Tuning a minibinder against bacterial elongation factor P

A phenylalanine on one strand of bacterial elongation factor P is the landmark of this site, its ring surrounded by side chains from a helical, 63-residue minibinder.

Target sequence: MVDTSDFRSGLNIIIDNEIHTILEYQQSHQGRGSAIVRVRLKRLRDGAIFERTFKSGERFPQAILERKQMQTLYRDGDDWVVMDTHTFDQIHVPVSQFGEGAKFIKDGMDVYLLYHNDEIVGAEVPEFVELAVAETDPNFRGDTASGGSKPAKLETGAVIQVPFHIEVGDVLKVNTREGTYVERVRKAGS

Starting binder: DDYKKYFKKFEKAFGVVLDLYKHGKVSLKKVKKALKIYKKVKKEKKKMSEEEFEEAIKLLLNV

A model of the two together, with the target as the first chain:
């Protein structure tokens, strides 16, 4: 159990039998000594972000999450099938649990499942992944003097903006949280 | 009984290879190699250490 004086960004608490992550909080005094805490919350189940107001000193169960590394095997409909690397159990995880990062998942990739009391409560794609370029325009097409970028379709089907020198077959480091090109880690044919 | 626990784990790993084949993710050639490993481990299981099972799983999965 924690109360509002224990609040910090990243703390996980249970509200209405659902896990929420505190993003921001602000304590204020209202009227004649009444104190409230305005809290920006992210609900773990669906990622919904919203505000709630609580009385100062109000108590909540704390959720302590365990993060377990898994490996993707194949996609089965709307699920990724993943393997626990210690037990070799296979687990079906709805693709939606990975959120917007799901478009960067390929077979054989490390991913993470979040557990609370031995139940899966979420899934995460690594912040950085390495993906090959499947399709992009040649370097000398689309003469734009202002430099910058062109779209590239990755081996997973995701489209990101890349520098003009990127070619089909290049392996890129991608930031999955921002959906952005970071660097080329391997040139095609290398 | 220790070998039974580790052999059960090895069998789960072999099951992964079969599922990957069923879903077109590994070749028949890899399955044949995996079957060879499976038969050897099944024959020797009572004499194998935990470390030997772990090595067999790594060989089976190429991890």
């Amino acid at each position: 159990m924690v109360d509002t004086s224990d609040f910090r960004s990243g703390l996980n608490i249970i509200i209405d039998n659902e896990i929420h992550t505190i993003l921001e909080y602000q304590q204020s005094h209202q009227g004649r000594g009444s104190a409230i805490v305005r809290v920006r919350l992210k609900r773990l189940r669906d990622g919904a972000i919203f505000e709630r107001t609580f009385k100062s000193g109000e108590r909540f169960p704390q959720a302590i999450l365990e993060r377990k590394q898994m490996q993707t095997l194949y996609r089965d409909g709307d699920d990724w099938v993943v393997m626990d690397t210690h037990t070799f159990d296979q687990i079906h995880v709805p693709v939606s649990q990975f959120g917007e990062g799901a478009k960067f998942i390929k077979d054989g990739m490390d991913v993470y499942l979040l557990y609370h009391n031995d139940e899966i409560v979420g899934a995460e794609v690594p912040e950085f992944v390495e993906l090959a370029v499947a399709e992009t325009d040649p370097n000398f097409r689309g003469d734009t003097a202002s430099g910058g970028s062109k779209p590239a379709k990755l081996e997973t089907g995701a489209v990101i903006q890349v520098p003009f020198h990127i070619e089909v077959g290049d392996v890129l480091k991608v930031n999955t949280r921002e959906g952005t090109y970071v660097e080329r880690v391997r040139k095609a044919g290398s | 009984d220790d070998y039974k626990k580790y052999f059960k784990k090895f069998e789960k790993a072999f099951g992964v290879v079969l599922d990957l084949y069923k879903h077109g993710k590994v070749s028949l050639k890899k399955v044949k190699k995996a079957l060879k490993i499976y038969k050897k481990v099944k024959k020797e299981k009572k004499k194998m250490s935990e470390e030997e099972f772990e090595e067999a799983i790594k060989l089976l999965l190429n991890v």

The structures here are predicted, and each outcome comes from comparing computed interfaces, so nothing is measured.

That phenylalanine is target Phe88. Around it sit Lys9, Lys12 and Ala13 from the binder's first helix, and Ile57 and Leu61 from its third. The first helix continues past target Met83, Gln90, Leu73 and Tyr74, and the following loop reaches target Asp107. Each design is compared with the parent sequence, meaning the best one so far.

1. Lys9→Tyr and His23→Met. Binder Lys9 lies against target Phe88 and hydrogen-bonds to the backbone of target His86, while His23 rests on target Tyr74. The design ranks far worse, and the parent sequence stays. No reliable binding pose emerges. A lost hydrogen bond, crowding near Phe88 or the missing ring beside Tyr74 could each contribute.

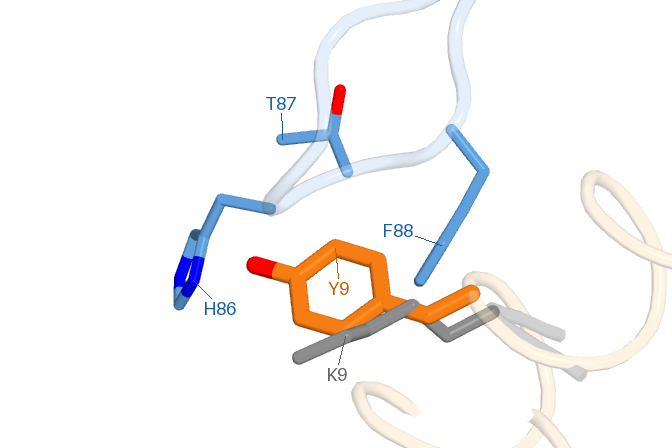
Lys9→Tyr near target His86, Thr87 and Phe88, with the old side chain gray, the new one orange and target residues blue. Here and below, any dashes link polar atoms that lie close in one sampled model; the discussion ignores those that don't recur across predictions.

2. Ala13→Gln and His23→Phe. Both are on the binder's first helix, where Ala13 touches target Phe88 and His23 touches target Tyr74. This pair ranks far worse and is dropped. The binder's placement becomes uncertain. Phenylalanine at least keeps a ring at 23, so the likelier trouble is glutamine needing more room than alanine's methyl group.

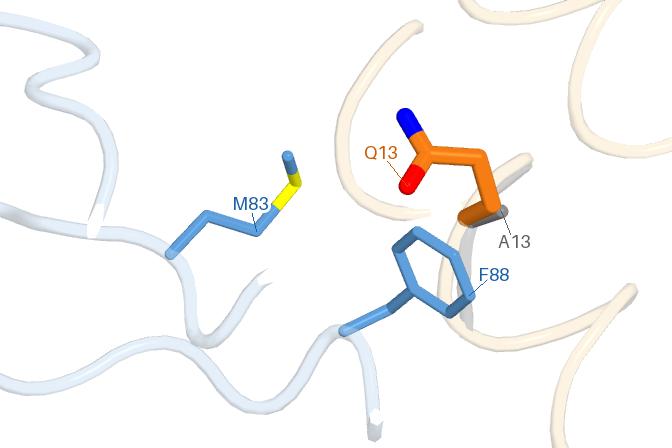
Ala13→Gln overlaid on the parent pose, beside target Met83 and Phe88.

3. Leu20→Val and Leu61→Ile. Binder Leu20 meets target Leu73, and Leu61 meets target Phe88. The result is a much worse rank than the parent sequence, with no dependable pose. Both mutations stay hydrophobic but move the branch point next to the backbone, which may spoil the fit and is generally less favorable in a helix.

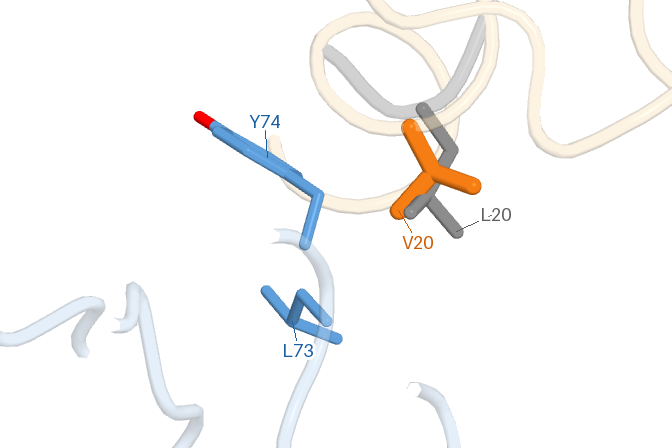
Leu20→Val with target Leu73 and Tyr74.

4. Lys12→Gln and Gly15→Pro. Binder Lys12 lies along target Phe88 and forms a salt bridge with Asp89, while Gly15 only grazes target Gln90. The design ranks far worse and is discarded. Its contacts cannot be read with confidence, but glutamine lacks the charge for the bridge, and proline probably distorts the main contact helix.

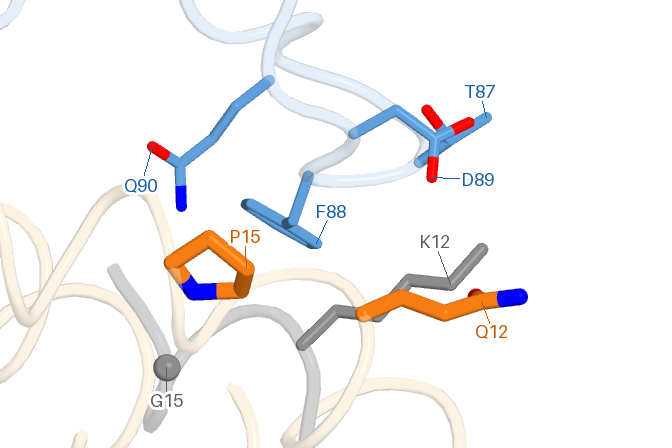
Lys12→Gln and Gly15→Pro overlaid on the parent pose, with target Phe88, Asp89 and Gln90.

5. Asp19→Asn and Leu35→Lys. Binder Asp19, on the first helix, hydrogen-bonds to target Gln90; Leu35, on the second, has no consistent target contact. This design ranks better and becomes the parent sequence. Asn19 keeps the bond and also rests against target Tyr74, while Lys35 stays off the interface. A neutral amide may suit this rather acidic site better than a carboxylate, though the two mutations' effects cannot be separated.

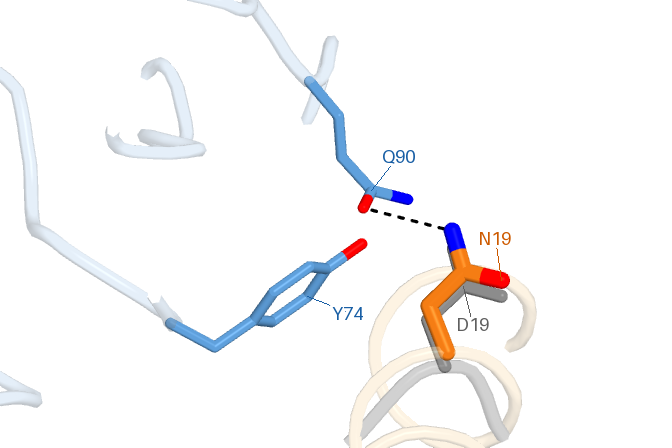
Asp19→Asn with target Tyr74 and Gln90.

6. Lys12→Glu and Leu20→Phe. In the new parent sequence, Lys12 touches target Phe88 and pairs with Asp89, and Leu20 contacts target Leu73 and Tyr74. Together the mutations rank far worse, so neither is kept. The prediction settles on no clear arrangement. Glutamate would be expected to repel Asp89, and phenylalanine may be too large for the leucine's place.

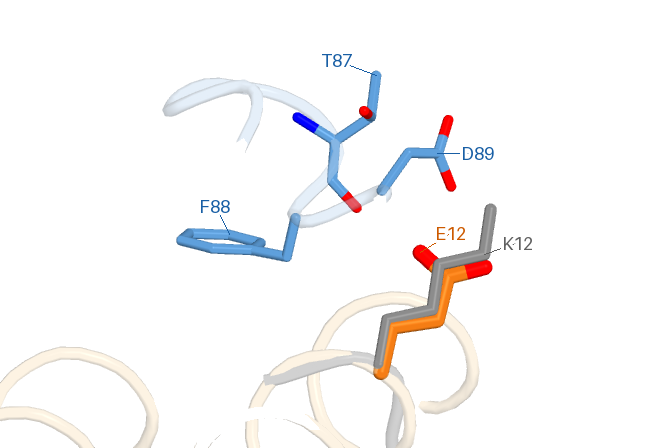
Lys12→Glu overlaid on the parent pose, near target Thr87, Phe88 and Asp89.

7. Lys12→Arg and Gly15→Tyr. Binder Lys12 spans target Phe88 and Asp89, and Gly15 brushes target Gln90. The design ranks far worse than the parent sequence. Yet Arg12 keeps both the packing and the salt bridge and adds a hydrogen bond to the backbone of target Thr87, while Tyr15 hardly reaches Gln90. These contacts do not explain the drop, and they show that an extra modelled hydrogen bond guarantees nothing.

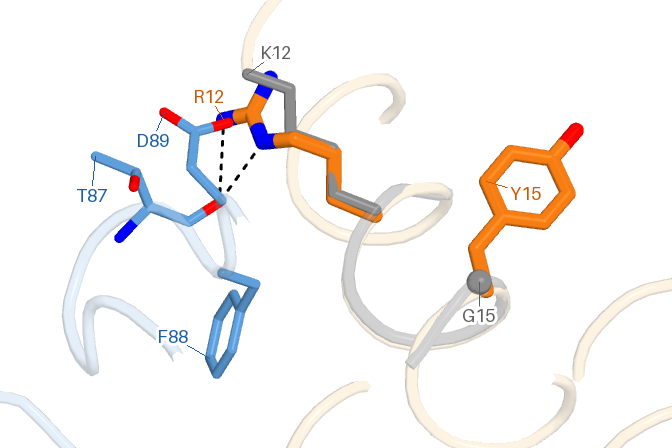
Lys12→Arg and Gly15→Tyr with target Thr87, Phe88 and Asp89.

8. Leu20→Phe and Leu61→Val. Binder Leu20 sits against target Leu73 and Tyr74, and Leu61 against target Phe88. The rank is far worse, leaving the parent sequence in place. Without a trustworthy pose, one can only infer that the ring overfills one spot, that valine falls short in the other, or both.

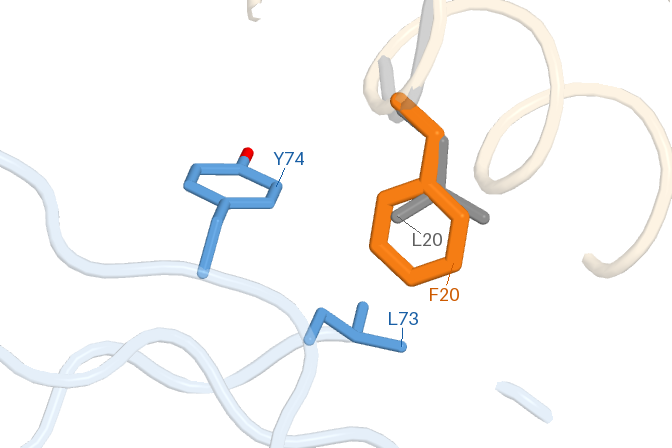
Leu20→Phe overlaid on the parent pose, beside target Leu73 and Tyr74.

9. Lys9→Glu and Lys25→Gln. Binder Lys9 flanks target Phe88; Lys25, in the loop, leans on target Tyr74 and forms a salt bridge with Asp107. This combination ranks far worse and is set aside. No convincing complex is predicted. Removing two positive charges and adding a negative one plausibly works against a surface carrying several aspartates.

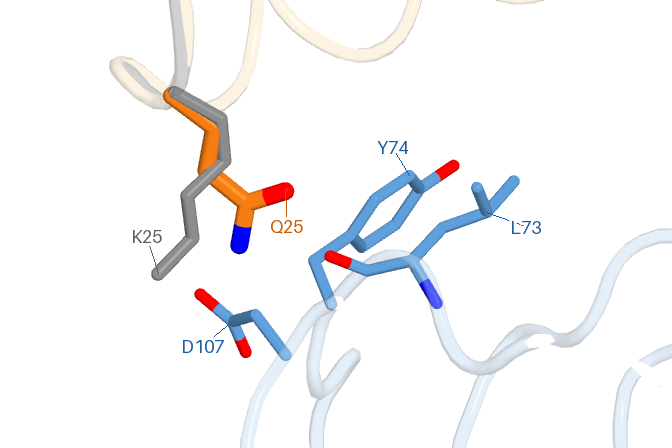
Lys25→Gln overlaid on the parent pose, with target Leu73, Tyr74 and Asp107.

10. Lys9→Ser and Lys25→Arg. The same binder lysines change, one beside target Phe88 and the other at target Tyr74 and Asp107. Against the parent sequence, the design ranks far worse. Ser9 still touches Phe88, and Arg25 keeps the Tyr74 contact and the salt bridge while also pressing against Asp107. The contacts offer no clear cause, although serine is shorter than lysine and a poorer helix former.

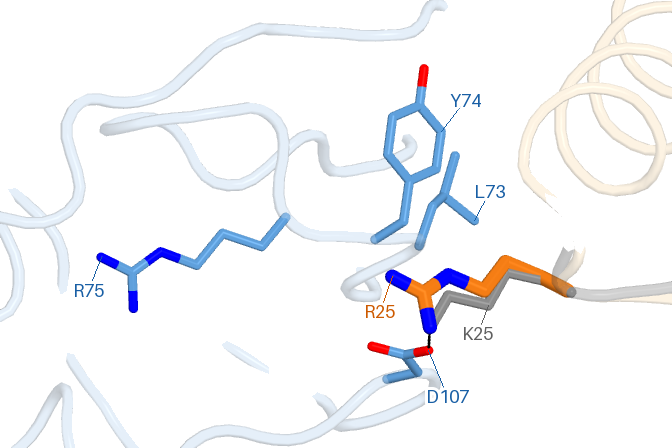
Lys25→Arg among target Leu73, Tyr74, Arg75 and Asp107.

11. Lys25→Ser and Leu61→Lys. Binder Lys25 reaches target Tyr74 and Asp107, and Leu61 helps cover target Phe88. The pair ranks far worse and is not carried forward. The binding geometry is unresolved. Serine cannot form the salt bridge, and lysine at 61 would put a charge into hydrophobic packing, so either could be responsible.

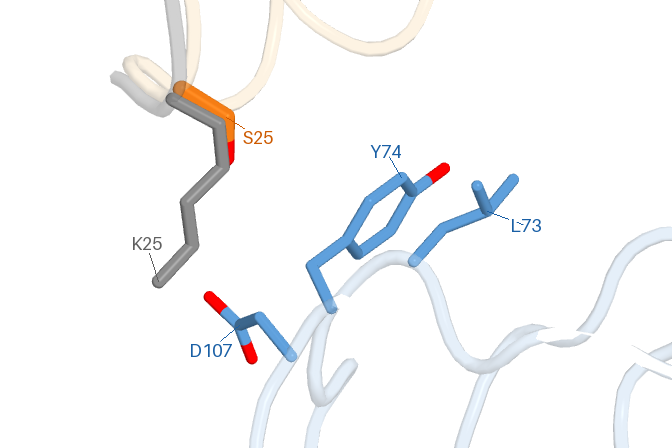
Lys25→Ser with target Leu73, Tyr74 and Asp107.

12. Leu18→Glu and Val31→Phe. Neither Leu18, on the binder's first helix, nor Val31, on its second, makes lasting contact with the target. The design ranks better, and both mutations join the parent sequence. The new residues also stay clear of the target, so contacts do not account for the gain. An effect on how the binder's own helices sit together is one possibility.

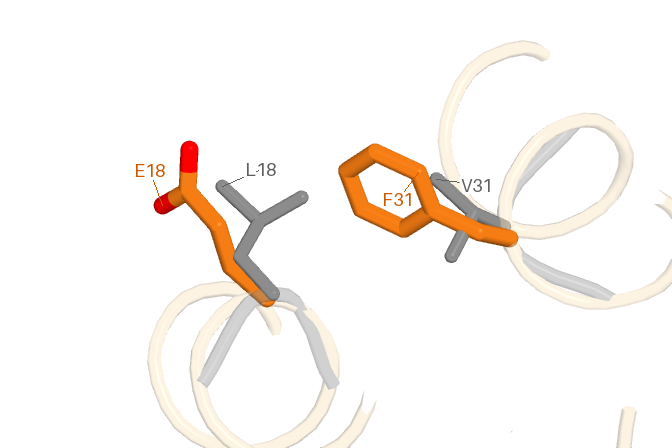
Leu18→Glu and Val31→Phe, with no target residue near enough to draw.

13. Tyr3→Trp and Gly15→Asn. Binder Tyr3, early in the first helix, has no regular target partner, and Gly15 now hydrogen-bonds to target Gln90 through its backbone. A better rank makes this the new parent sequence. Asn15 hydrogen-bonds to Gln90, as Asn19 does one turn along, while Trp3 stays out of contact. An amide can both donate and accept hydrogen bonds, which may suit Gln90, but the tryptophan could also help indirectly.

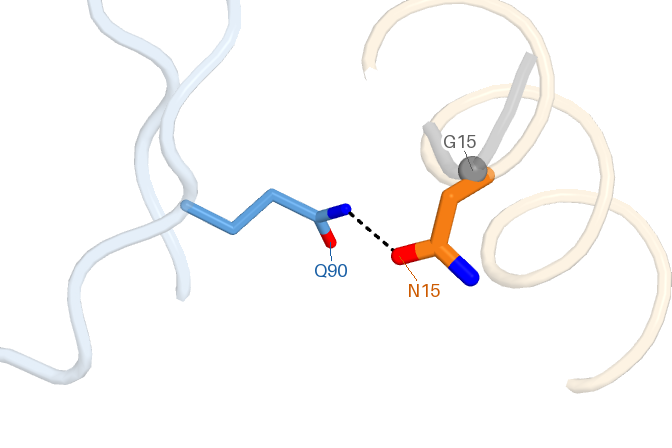
Gly15→Asn beside target Gln90.

14. Lys29→Asp and Lys46→Glu. Both lysines lie on the binder's second helix, without persistent target contacts. The design ranks about the same, so the parent sequence is retained. The acidic replacements do not engage the target either, which suggests that charge matters little at these positions.

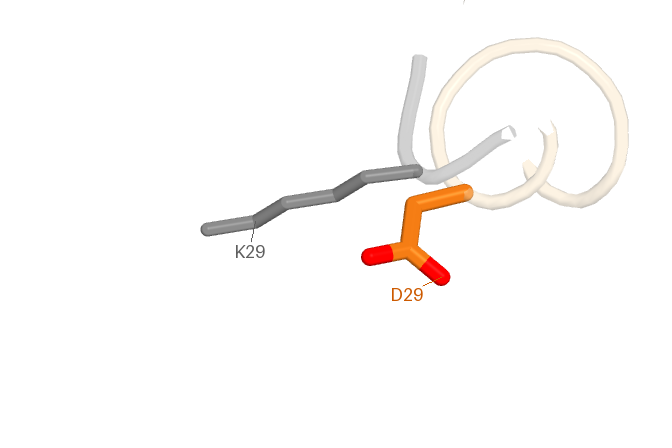
Lys29→Asp, with no target residue within drawing range.

15. Leu20→Ile and Lys25→Phe. Binder Leu20 contacts target Leu73, and Lys25 lies on target Tyr74 while pairing with Asp107. This one ranks far worse and is dropped. The binder cannot be placed reliably. Phenylalanine gives up the charge that complements Asp107, and isoleucine may fit poorly at 20, as the similarly branched valine may in design 3.

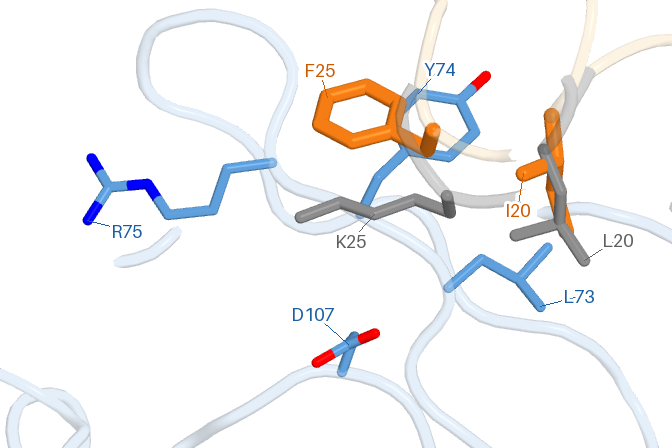
Lys25→Phe and Leu20→Ile with target Leu73, Tyr74, Arg75 and Asp107.

16. Ala13→Leu and Val16→Leu. Binder Ala13 faces target Phe88, and Val16 nestles among target Leu73, Met83 and Gln90. With both enlarged, the design ranks far worse than the parent sequence and has no well-defined pose. The helix probably lies too close to the target here to accept extra bulk at one or both positions.

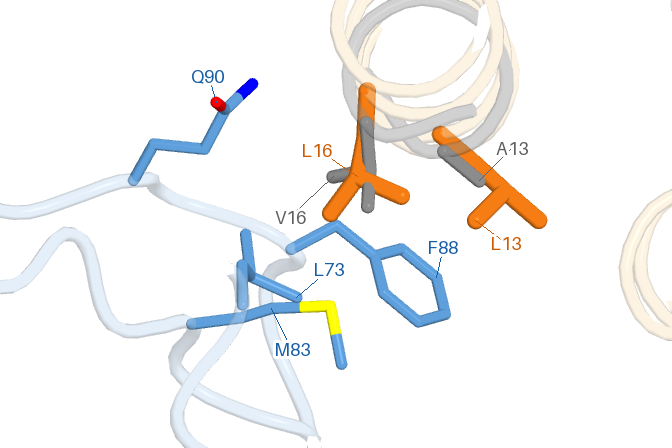
Val16→Leu and Ala13→Leu with target Leu73, Met83, Phe88 and Gln90.

17. Lys12→Arg and Asn15→Arg. Binder Lys12 touches target Phe88 and bridges to Asp89, and Asn15 hydrogen-bonds to target Gln90. The design ranks worse, and the parent sequence stands. Arg12 again keeps its contacts and adds a bond to the backbone of target Thr87, but Arg15 only skims Gln90. The lost hydrogen bond is a plausible cause, although Arg12, shared with design 7, may carry a cost of its own.

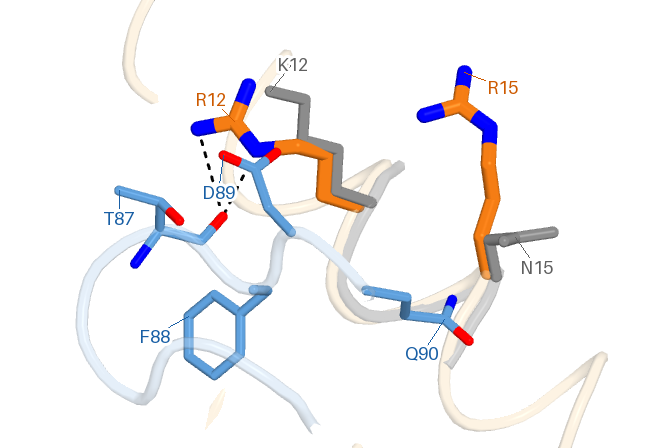
Lys12→Arg and Asn15→Arg with target Thr87, Phe88, Asp89 and Gln90.

18. His23→Phe and Ile57→Leu. Binder His23 rests on target Tyr74, and Ile57, on the third helix, on target Phe88. The rank is essentially unchanged, and the parent sequence is kept. Phe23 holds the Tyr74 contact and also touches target Asp76, while Leu57 still meets Phe88. Both seem to be adequate substitutes, which points toward Ala13→Gln as the problem in design 2, although the background differs.

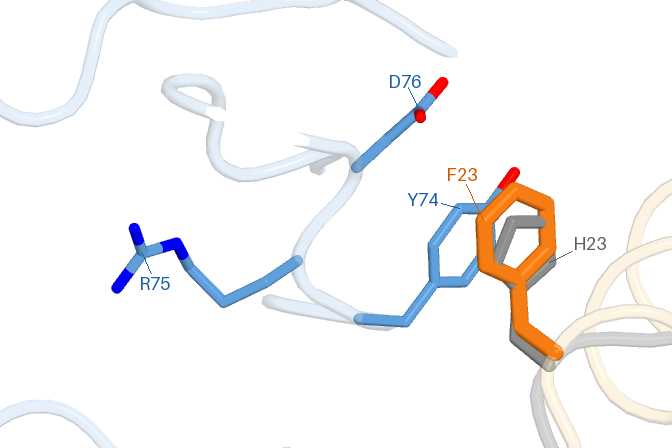
His23→Phe with target Tyr74, Arg75 and Asp76.

The best overall is design 13, which carries Tyr3→Trp, Gly15→Asn, Leu18→Glu, Asp19→Asn, Val31→Phe and Leu35→Lys. It ranks far better than the starting binder, and its interface is predicted with confidence.

Final binder: DDWKKYFKKFEKAFNVVENLYKHGKVSLKKFKKAKKIYKKVKKEKKKMSEEEFEEAIKLLLNV

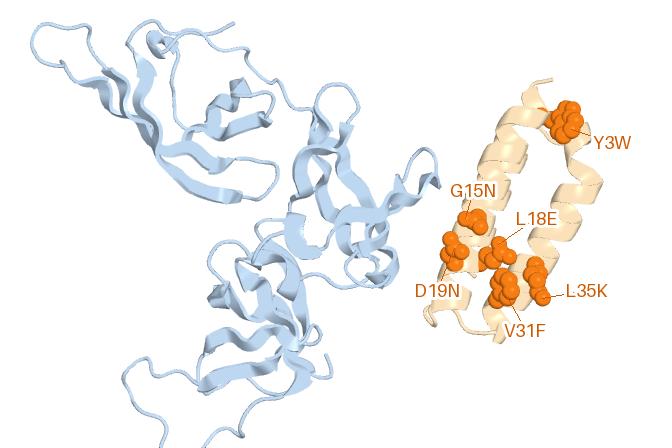
The whole final complex, with the target pale blue, the binder pale orange and side chains that differ from the start as orange spheres.

The predictions favor a binder that encloses target Phe88 with a small Ala13, the long side chains of Lys9 and Lys12, Leu61, and isoleucine or leucine at 57. Next to that, binder Val16 and Leu20 cover the hydrophobic patch at target Leu73 and Met83, and a ring at 23, histidine or phenylalanine, rests on target Tyr74.

For polar contacts, they favor binder lysines at 12 and 25, opposite target Asp89 and Asp107, and asparagines at 15 and 19, hydrogen-bonded to target Gln90. Positions off the interface are also worth varying, since the Glu18 and Phe31 pair improves the rank with no steady contact of its own.

Because the mutations all come in pairs, warnings about single positions are inferences. With that caveat, the predictions argue against added bulk at binder positions 13 and 16, reshaping the leucines at 20 and 61, proline or a large side chain at 15, and replacing the lysines at 9, 12 or 25, even with arginine at the latter two.